The target was a DUF992 domain-containing protein from Hyphomicrobiales.

Target sequence: MLKPFALLAASTLAAVIGTSCPTQAGEVECHANKEYHVAVQSYDEDAGSRLAVTALKGKKKSARCTFDASKADLLIGEQGDPLWFDKLAGKFLILRRSTGPQGDLVVYDLESRKPVLDVPADDYELSGNRLSFWQRERQATAKDCPTFAENQANGLGSVISVRKTLDTKTLKVAATTEQRCDATQ

Starting minibinder: MERYKAFLWSYEDRKLYRYRIELEGDEVPIIAAVEENPFYFVGQRLPAEFGPNGRLQVRDLYTKKL

Computed backbone of the complex, before any changes:
Amino acid sequence: MLKPFALLAASTLAAVIGTSCPTQAGEVECHANKEYHVAVQSYDEDAGSRLAVTALKGKKKSARCTFDASKADLLIGEQGDPLWFDKLAGKFLILRRSTGPQGDLVVYDLESRKPVLDVPADDYELSGNRLSFWQRERQATAKDCPTFAENQANGLGSVISVRKTLDTKTLKVAATTEQRCDATQ
Amino acid sequence: MERYKAFLWSYEDRKLYRYRIELEGDEVPIIAAVEENPFYFVGQRLPAEFGPNGRLQVRDLYTKKL
Repeated sequence: MLKPFALLAASTLAAVIGTSCPTQAGEVECHANKEYHVAVQSYDEDAGSRLAVTALKGKKKSARCTFDASKADLLIGEQGDPLWFDKLAGKFLILRRSTGPQGDLVVYDLESRKPVLDVPADDYELSGNRLSFWQRERQATAKDCPTFAENQANGLGSVISVRKTLDTKTLKVAATTEQRCDATQ
Repeated sequence: MERYKAFLWSYEDRKLYRYRIELEGDEVPIIAAVEENPFYFVGQRLPAEFGPNGRLQVRDLYTKKL
């Protein structure tokens, strides 16, 4: 509705056809290490963001933080997939998929350009060659969850989470025997 | 009347649901159904408050002011 009035912009000499139609993009932020540059642009009209990944290959990063899909080696985050940047660690891009306090843990291997983890989890720790995380596996009961009643009193559900590890060299996931009860919305 | 877009990622359905919220005065908002809405929260009064980031907090929803 308001977008047609934005088309009355008086800054352009040329006729307002096609390419001058204002499509409002969200804010852009940039993250980089020695190997990769990631430009992140939030959607203006939807939850989530687009991420444009570029391998630096020994080059210096650009001084300007801009989003340019045409120059990206890998584009992540389509509309309807509410992804958010969390961390860039070596060749691993760690994202959250969420619209609230809980969501999915999504990890890309930027060398292969493929996701290596996409699971219902929030907490993670990265140390050495291991990414440790708590994956929500099943509904909890009052019998197996010490905080079940407290969670229920707060209007929350309860789930059993299993601690798992991703080996960052082999990309294999292994479950541990550690479990905990987590509150859920 | 203030209006918001609201978004809910369902990790069970693996789907993003979209809603509109109309907030009138100091009353608890009533979430109106929008496209692709499974009628979740339709016609219900839900607690609403602003979070530390200034966003409207309605259960597990991400919101944007219209």

All structures and effects on binding reported here came from computation, not experiment.

## Mutant 1: position 60

The first replacement was D to N at binder position 60, a loop residue that rested against target Q185. The mutant was predicted to bind more strongly than the starting design and became the running best. N60 made a backbone hydrogen bond to target T99, suggesting that removing the charge let this loop settle closer to the target.

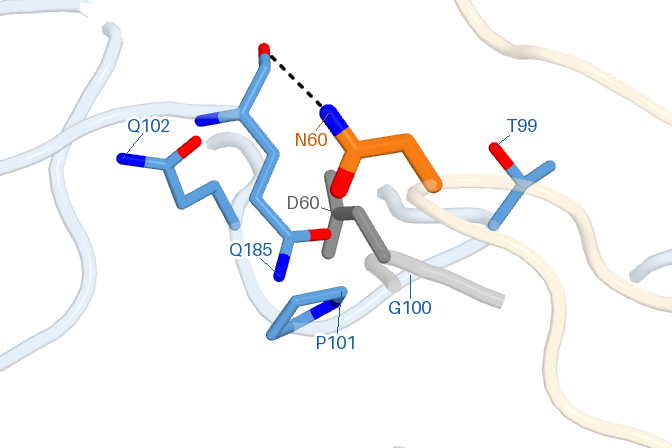
D to N at position 60 near target T99 and Q185, with the old side chain gray, the new one orange and target residues blue. Only one of the repeated predictions is pictured each time, with dashes for its possible hydrogen bonds; the description keeps to bonds found in a majority of the models.

## Mutant 2: positions 7 and 64

F to Q at position 7, in strand 1, was combined with K to R at position 64, in strand 7. F7 had lain against target D46 and A47, while K64 had hydrogen-bonded to the backbone of target Y43 and D44. The pair was predicted to improve binding, and both replacements were kept.

Q7 hydrogen-bonded to target D46 and the backbone of A47, whereas R64 retained only the bond to D44. Elsewhere, binder W9 and Y11 gained contact with target S98 and R136, respectively, and binder R14 gained a salt bridge to target D104. An amide probably suited the acidic loop better than a phenyl ring, although the two replacements were not tested separately.

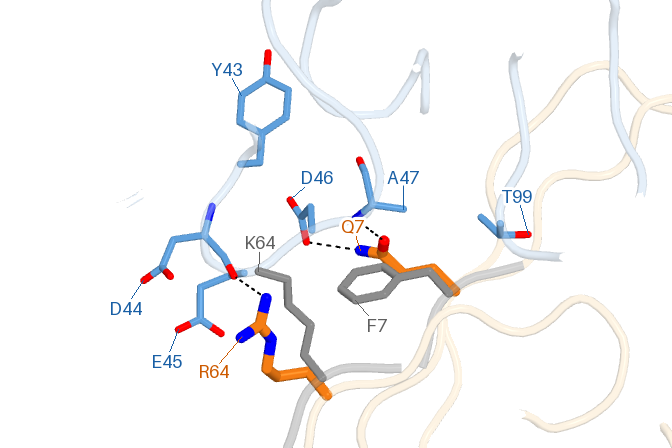
F to Q at position 7 and K to R at position 64, beside target Y43 through A47.

## Mutant 3: positions 8 and 59

This mutant carried L to H at position 8 and R to M at position 59. L8, in strand 1, had only grazed target T99, while the loop residue R59 had touched target Q185 and hydrogen-bonded to the backbone of G155. Following these replacements, predicted binding was far weaker, and neither was retained. The binder could not be placed reliably on the target. Methionine's inability to donate a side-chain hydrogen bond may have mattered, as may a more polar residue in the strand.

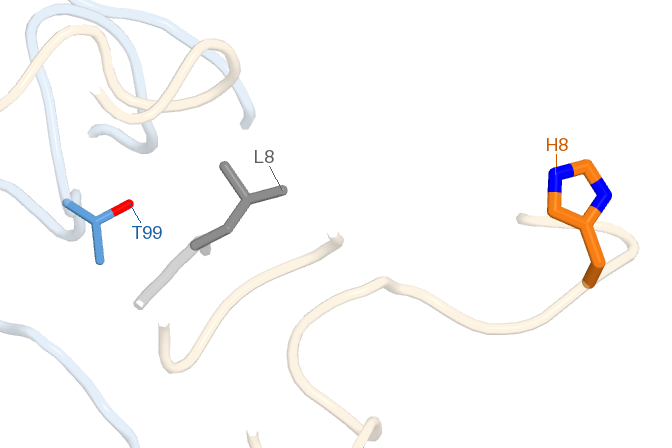
L to H at position 8, overlaid on the earlier pose beside target T99.

## Mutant 4: positions 60 and 61

N to D at position 60 was paired with L to R at position 61 in the same loop. N60 had lain against target G100 and P101, with backbone-mediated hydrogen bonds to T99, Q102 and Q185. L61 had made only marginal contact with target T99. The computed verdict was strongly detrimental, and the running best stood. No dependable binding arrangement emerged. Restoring aspartate undid an earlier gain and probably contributed, but the part played by the arginine was unresolved.

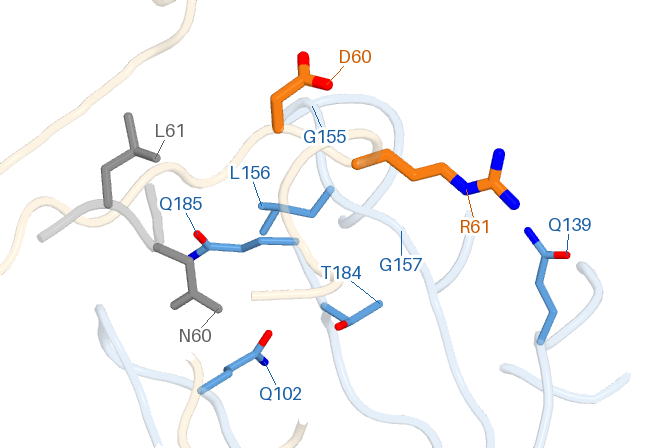
N to D at position 60 and L to R at position 61, overlaid on the earlier pose near target Q102, G155 and Q185.

## Mutant 5: positions 16 and 59

L to A at position 16 accompanied R to M at position 59. L16, in strand 2, had sat against target G80 and P82, and R59 had engaged target G155 and Q185. Of the two designs, the running best was by far the better predicted binder and was retained. The mutant's position on the target was uncertain. Alanine may have been too short to reach the proline, though the methionine, shared with mutant 3, was also a plausible cause.

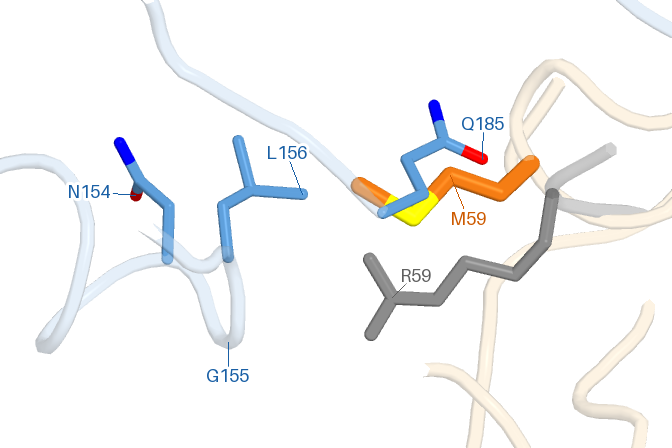
R to M at position 59, superimposed on the earlier pose near target G155 and Q185.

## Mutant 6: position 14

R to Y at position 14 changed a strand 2 residue that had formed salt bridges with target D104 and D118, despite lying near the like charge of target R97. The mutant was predicted to bind much less strongly than the running best and was discarded. It had no well-defined bound structure. A neutral tyrosine could not supply those salt bridges, suggesting that the acidic pair needed a positive partner.

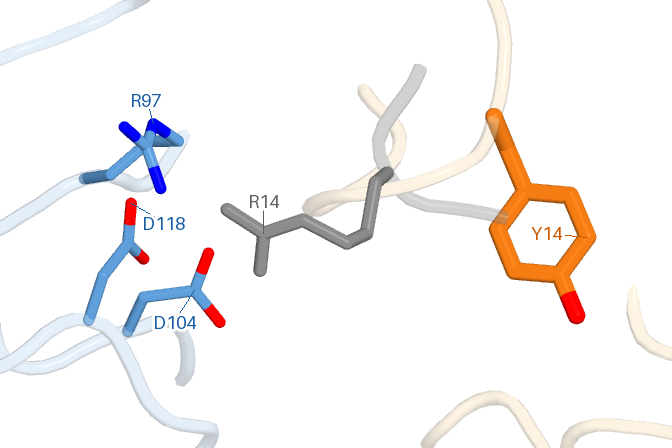
R to Y at position 14, superimposed on the earlier pose with target R97, D104 and D118.

## Mutant 7: position 7

Q to S at position 7 shortened the side chain that had hydrogen-bonded to target D46 and the backbone of A47. Against the running best, this was predicted to leave a far poorer binder, so glutamine stayed. New contacts could not be assigned with confidence. Polarity alone was apparently insufficient, perhaps because serine could not span the gap to the target loop.

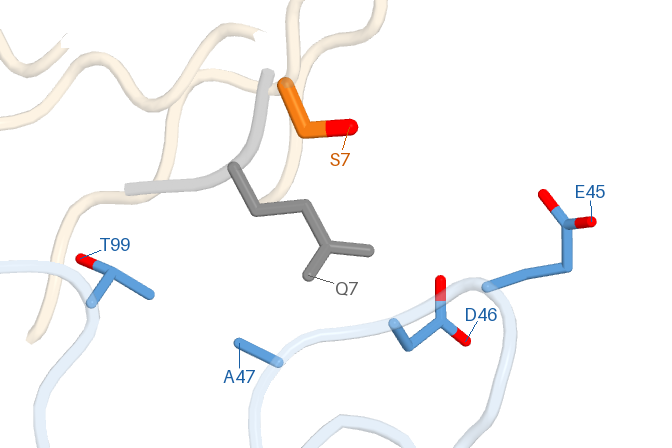
Q to S at position 7, placed on the earlier pose beside target E45, D46 and A47.

## Mutant 8: positions 11 and 62

Y to I at position 11 was made together with Y to R at position 62. The loop residue Y11 had contacted target P120 and R136, hydrogen-bonding to the latter. Y62, in strand 7, had nestled among target D46, A47, W84 and T99, its backbone bonded to that of T99. Afterwards, modelled binding was much weaker, and both replacements were dropped. The complex was too uncertain to interpret. A charged chain may have fitted poorly beside target W84, but either replacement could have been responsible.

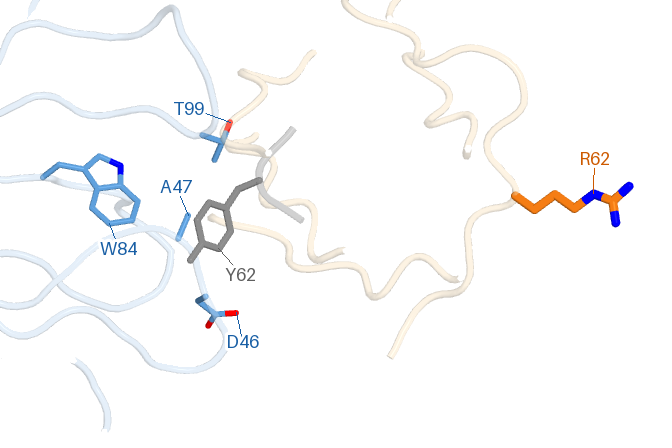
Y to R at position 62, placed on the earlier pose among target D46, A47, W84 and T99.

## Mutant 9: position 5

K to P at position 5 affected a strand 1 lysine that had formed a salt bridge with target E45. The replacement was computed to be highly detrimental and was not adopted. No reliable bound structure resulted. Proline removed both the charge and a backbone hydrogen-bond donor, so the loss could have reflected the missing salt bridge, a distorted strand, or both.

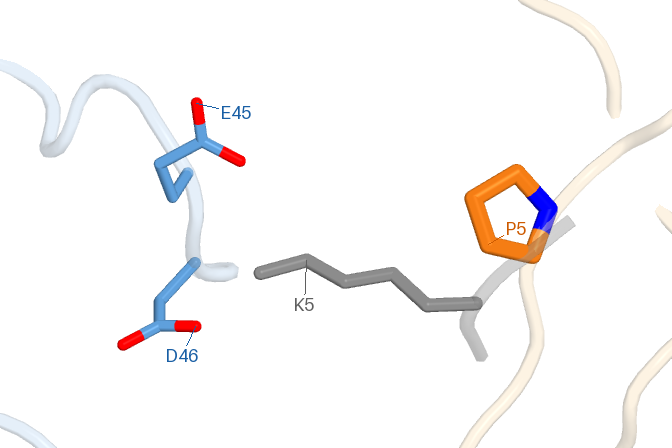
K to P at position 5, overlaid on the earlier pose near target E45 and D46.

## Mutant 10: positions 11 and 59

This mutant combined Y to G at position 11 with R to F at position 59. Y11 had leaned on target P120 and R136, and R59 had reached target G155 and Q185. The predictions favored the running best by a wide margin, leaving it in place. The mutant could not be positioned with confidence. Glycine offered no side chain for packing and phenylalanine no side-chain hydrogen bond. Every mutant lacking R59 had fared badly, though always with a second replacement present.

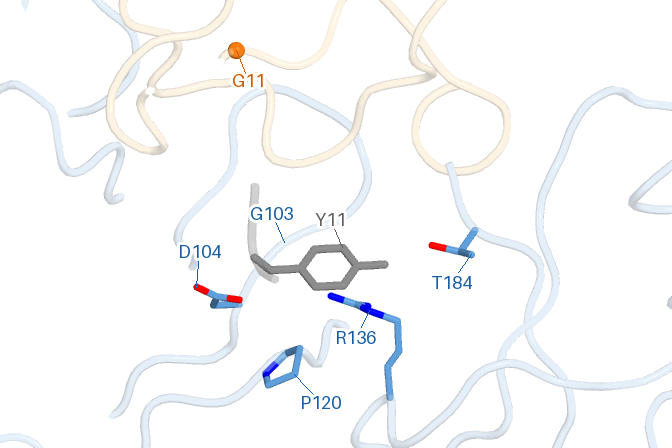
Y to G at position 11, overlaid on the earlier pose near target D104, P120 and R136.

## Mutant 11: position 29

P to V at position 29 altered a strand 3 residue with no persistent contact with the target. The mutant was predicted to bind far more strongly than the running best and took its place. V29 made no lasting contact either, so the contacts did not explain the gain. Valine generally suits strands better than proline does, and it may have steadied the sheet carrying the interface residues.

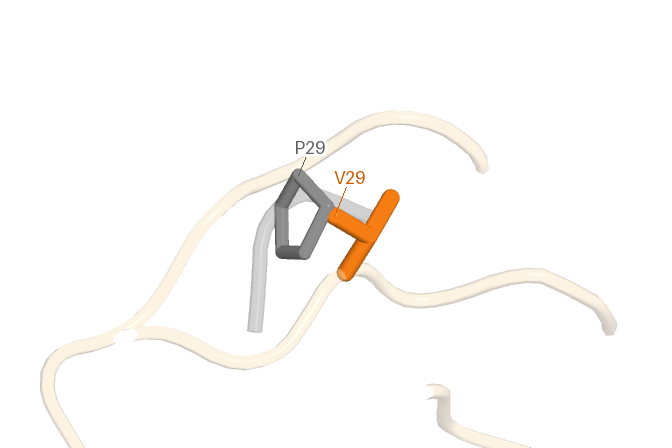
P to V at position 29, with the old binder laid onto the new pose and no target residue near enough to draw.

## Mutant 12: positions 11 and 16

Y to F at position 11 was coupled with L to Y at position 16. Y11 had rested on target P120 and R136, and L16 on target G80 and P82. The pair was expected to make a much poorer binder than the running best and was set aside. F11 left target P120, kept R136 and met Q102, G103 and T184, while Y16 kept the leucine's partners. The ring's move after losing its hydroxyl, or the added bulk at position 16, might have explained the decline.

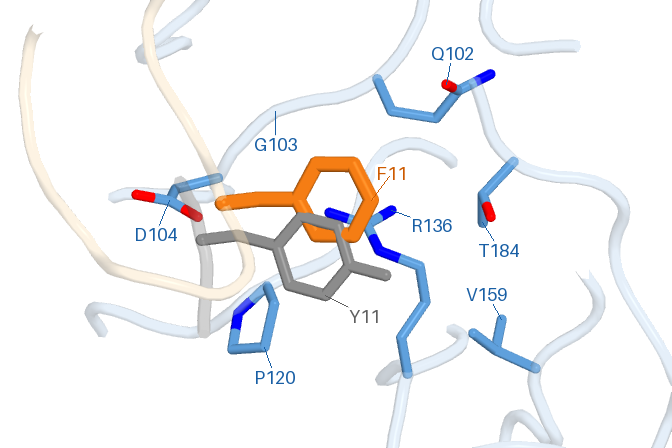
Y to F at position 11, with target Q102, G103, P120, R136 and T184.

## Mutant 13: position 11

Y to W at position 11 enlarged the ring that had touched target P120 and R136. Following this replacement, predicted binding fell sharply, and the running best was unchanged. No trustworthy arrangement of the two chains was found. The indole may have been too large or awkwardly shaped for the site, since aromatic character alone did not suffice.

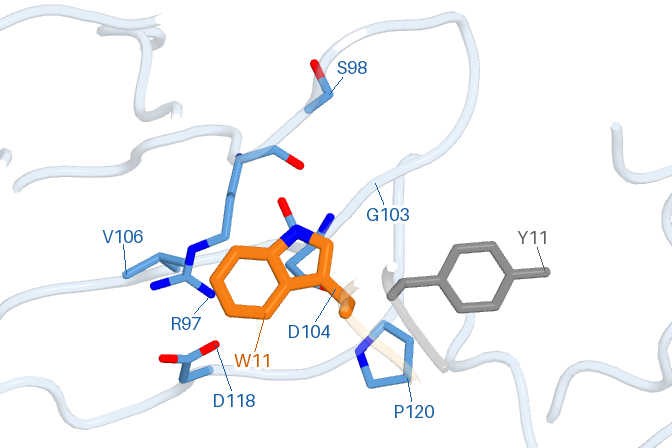
Y to W at position 11, superimposed on the earlier pose near target R97, D104, D118 and P120.

## Mutant 14: positions 14 and 18

Strand 2 received R to I at position 14 and R to Q at position 18. R14 had paired with target D104 and D118, whereas R18 had no consistent target partner in the running best. The predicted effect was severely detrimental, so both arginines were kept. The mode of binding was left undefined. As in mutant 6, depriving the two aspartates of their counter-charge was a likely cause, although a contribution from position 18 could not be excluded.

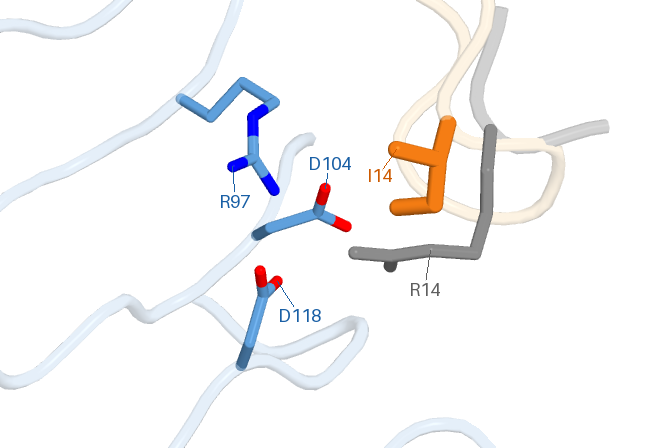
R to I at position 14, placed on the earlier pose with target R97, D104 and D118.

## Mutant 15: position 11

Y to R at position 11 exchanged the ring lying against target P120 and R136 for a flexible, positive side chain. Of the running best and the mutant, the better predicted binder was the mutant, which was carried forward.

R11 formed salt bridges with target D104 and D118, hydrogen-bonded to the backbone of D118, and lay along D104, V119 and P120. These gains presumably outweighed its proximity to the positive target R97. The binder also shifted, so that its Q7 bonded to the backbone of target E45 and its L16 met target D46. Binder K5 and Y62 lost their contacts with D46, and binder W9 lost its hydrogen bond to target D104. Binder R14 no longer bridged the two aspartates, a role that R11 appeared to have taken over.

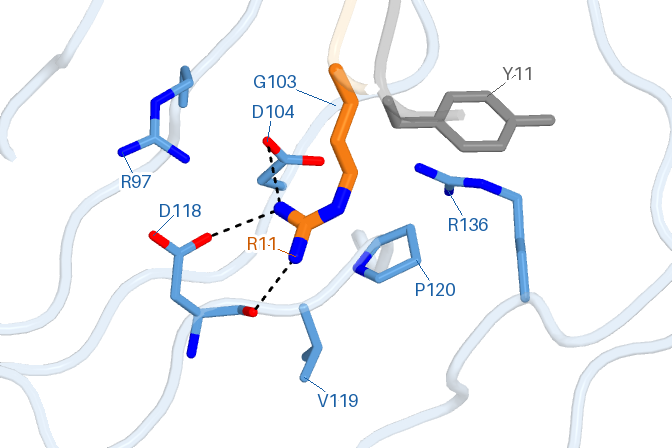
Y to R at position 11, with target R97, D104, D118, V119 and P120.

## Mutant 16: position 55

R to E at position 55 reversed the charge of a strand 6 residue that had no regular contact with the target. The mutant was predicted to bind about as strongly as the running best and was not retained. Although the binder shifted on the target, E55 found no steady partner, consistent with a position outside the interface.

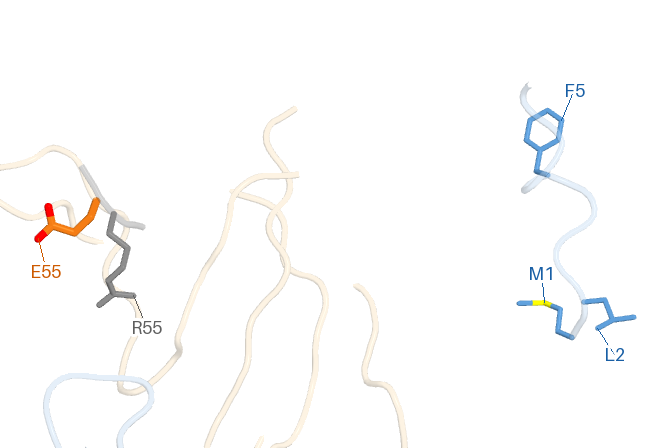
R to E at position 55, with target M1, L2 and F5.

## The resulting design

The best design overall was mutant 15, which had a confidently modelled interface and was predicted to bind far better than the starting design. It carried F to Q at position 7, Y to R at position 11, P to V at position 29, D to N at position 60 and K to R at position 64.

Final sequence: MERYKAQLWSREDRKLYRYRIELEGDEVVIIAAVEENPFYFVGQRLPAEFGPNGRLQVRNLYTRKL

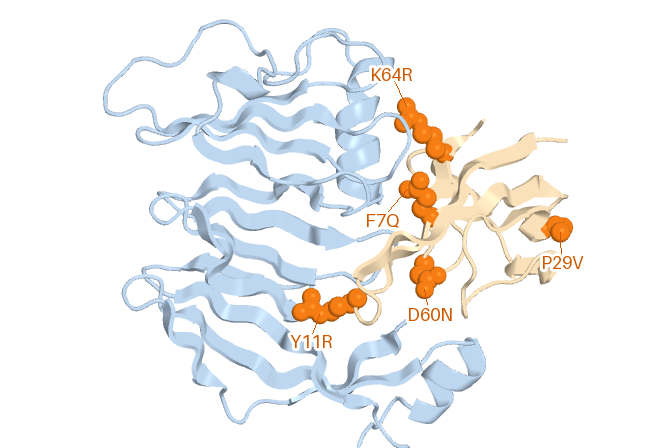
The whole final complex, with the target pale blue, the binder pale orange and side chains differing from the start as orange spheres.

The predictions favored a binder that met two acidic regions of the target with long polar or positive side chains. Along the target loop from D44 to A47, binder K5 and R18 formed salt bridges, while Q7 and R64 supplied hydrogen bonds. Target D104 and D118 were best served by an arginine, first at binder position 14 and ultimately at position 11.

Between these regions, the favored designs kept large, mostly nonpolar side chains, with binder W9 against target P82, R97 and T99, binder Y62 against target A47, W84 and T99, and binder L16 beside target G80. Binder W9, N60 and Y62 all made backbone hydrogen bonds with target T99. A neutral amide was preferred at position 60 and, away from the interface, valine over proline at position 29.

The predictions argued against proline at binder position 5, serine at 7, tryptophan at 11, aspartate at 60, and removing the only arginine paired with target D104 and D118. Keeping binder L16, R59 and Y62 also appeared prudent, although that evidence came only from paired replacements.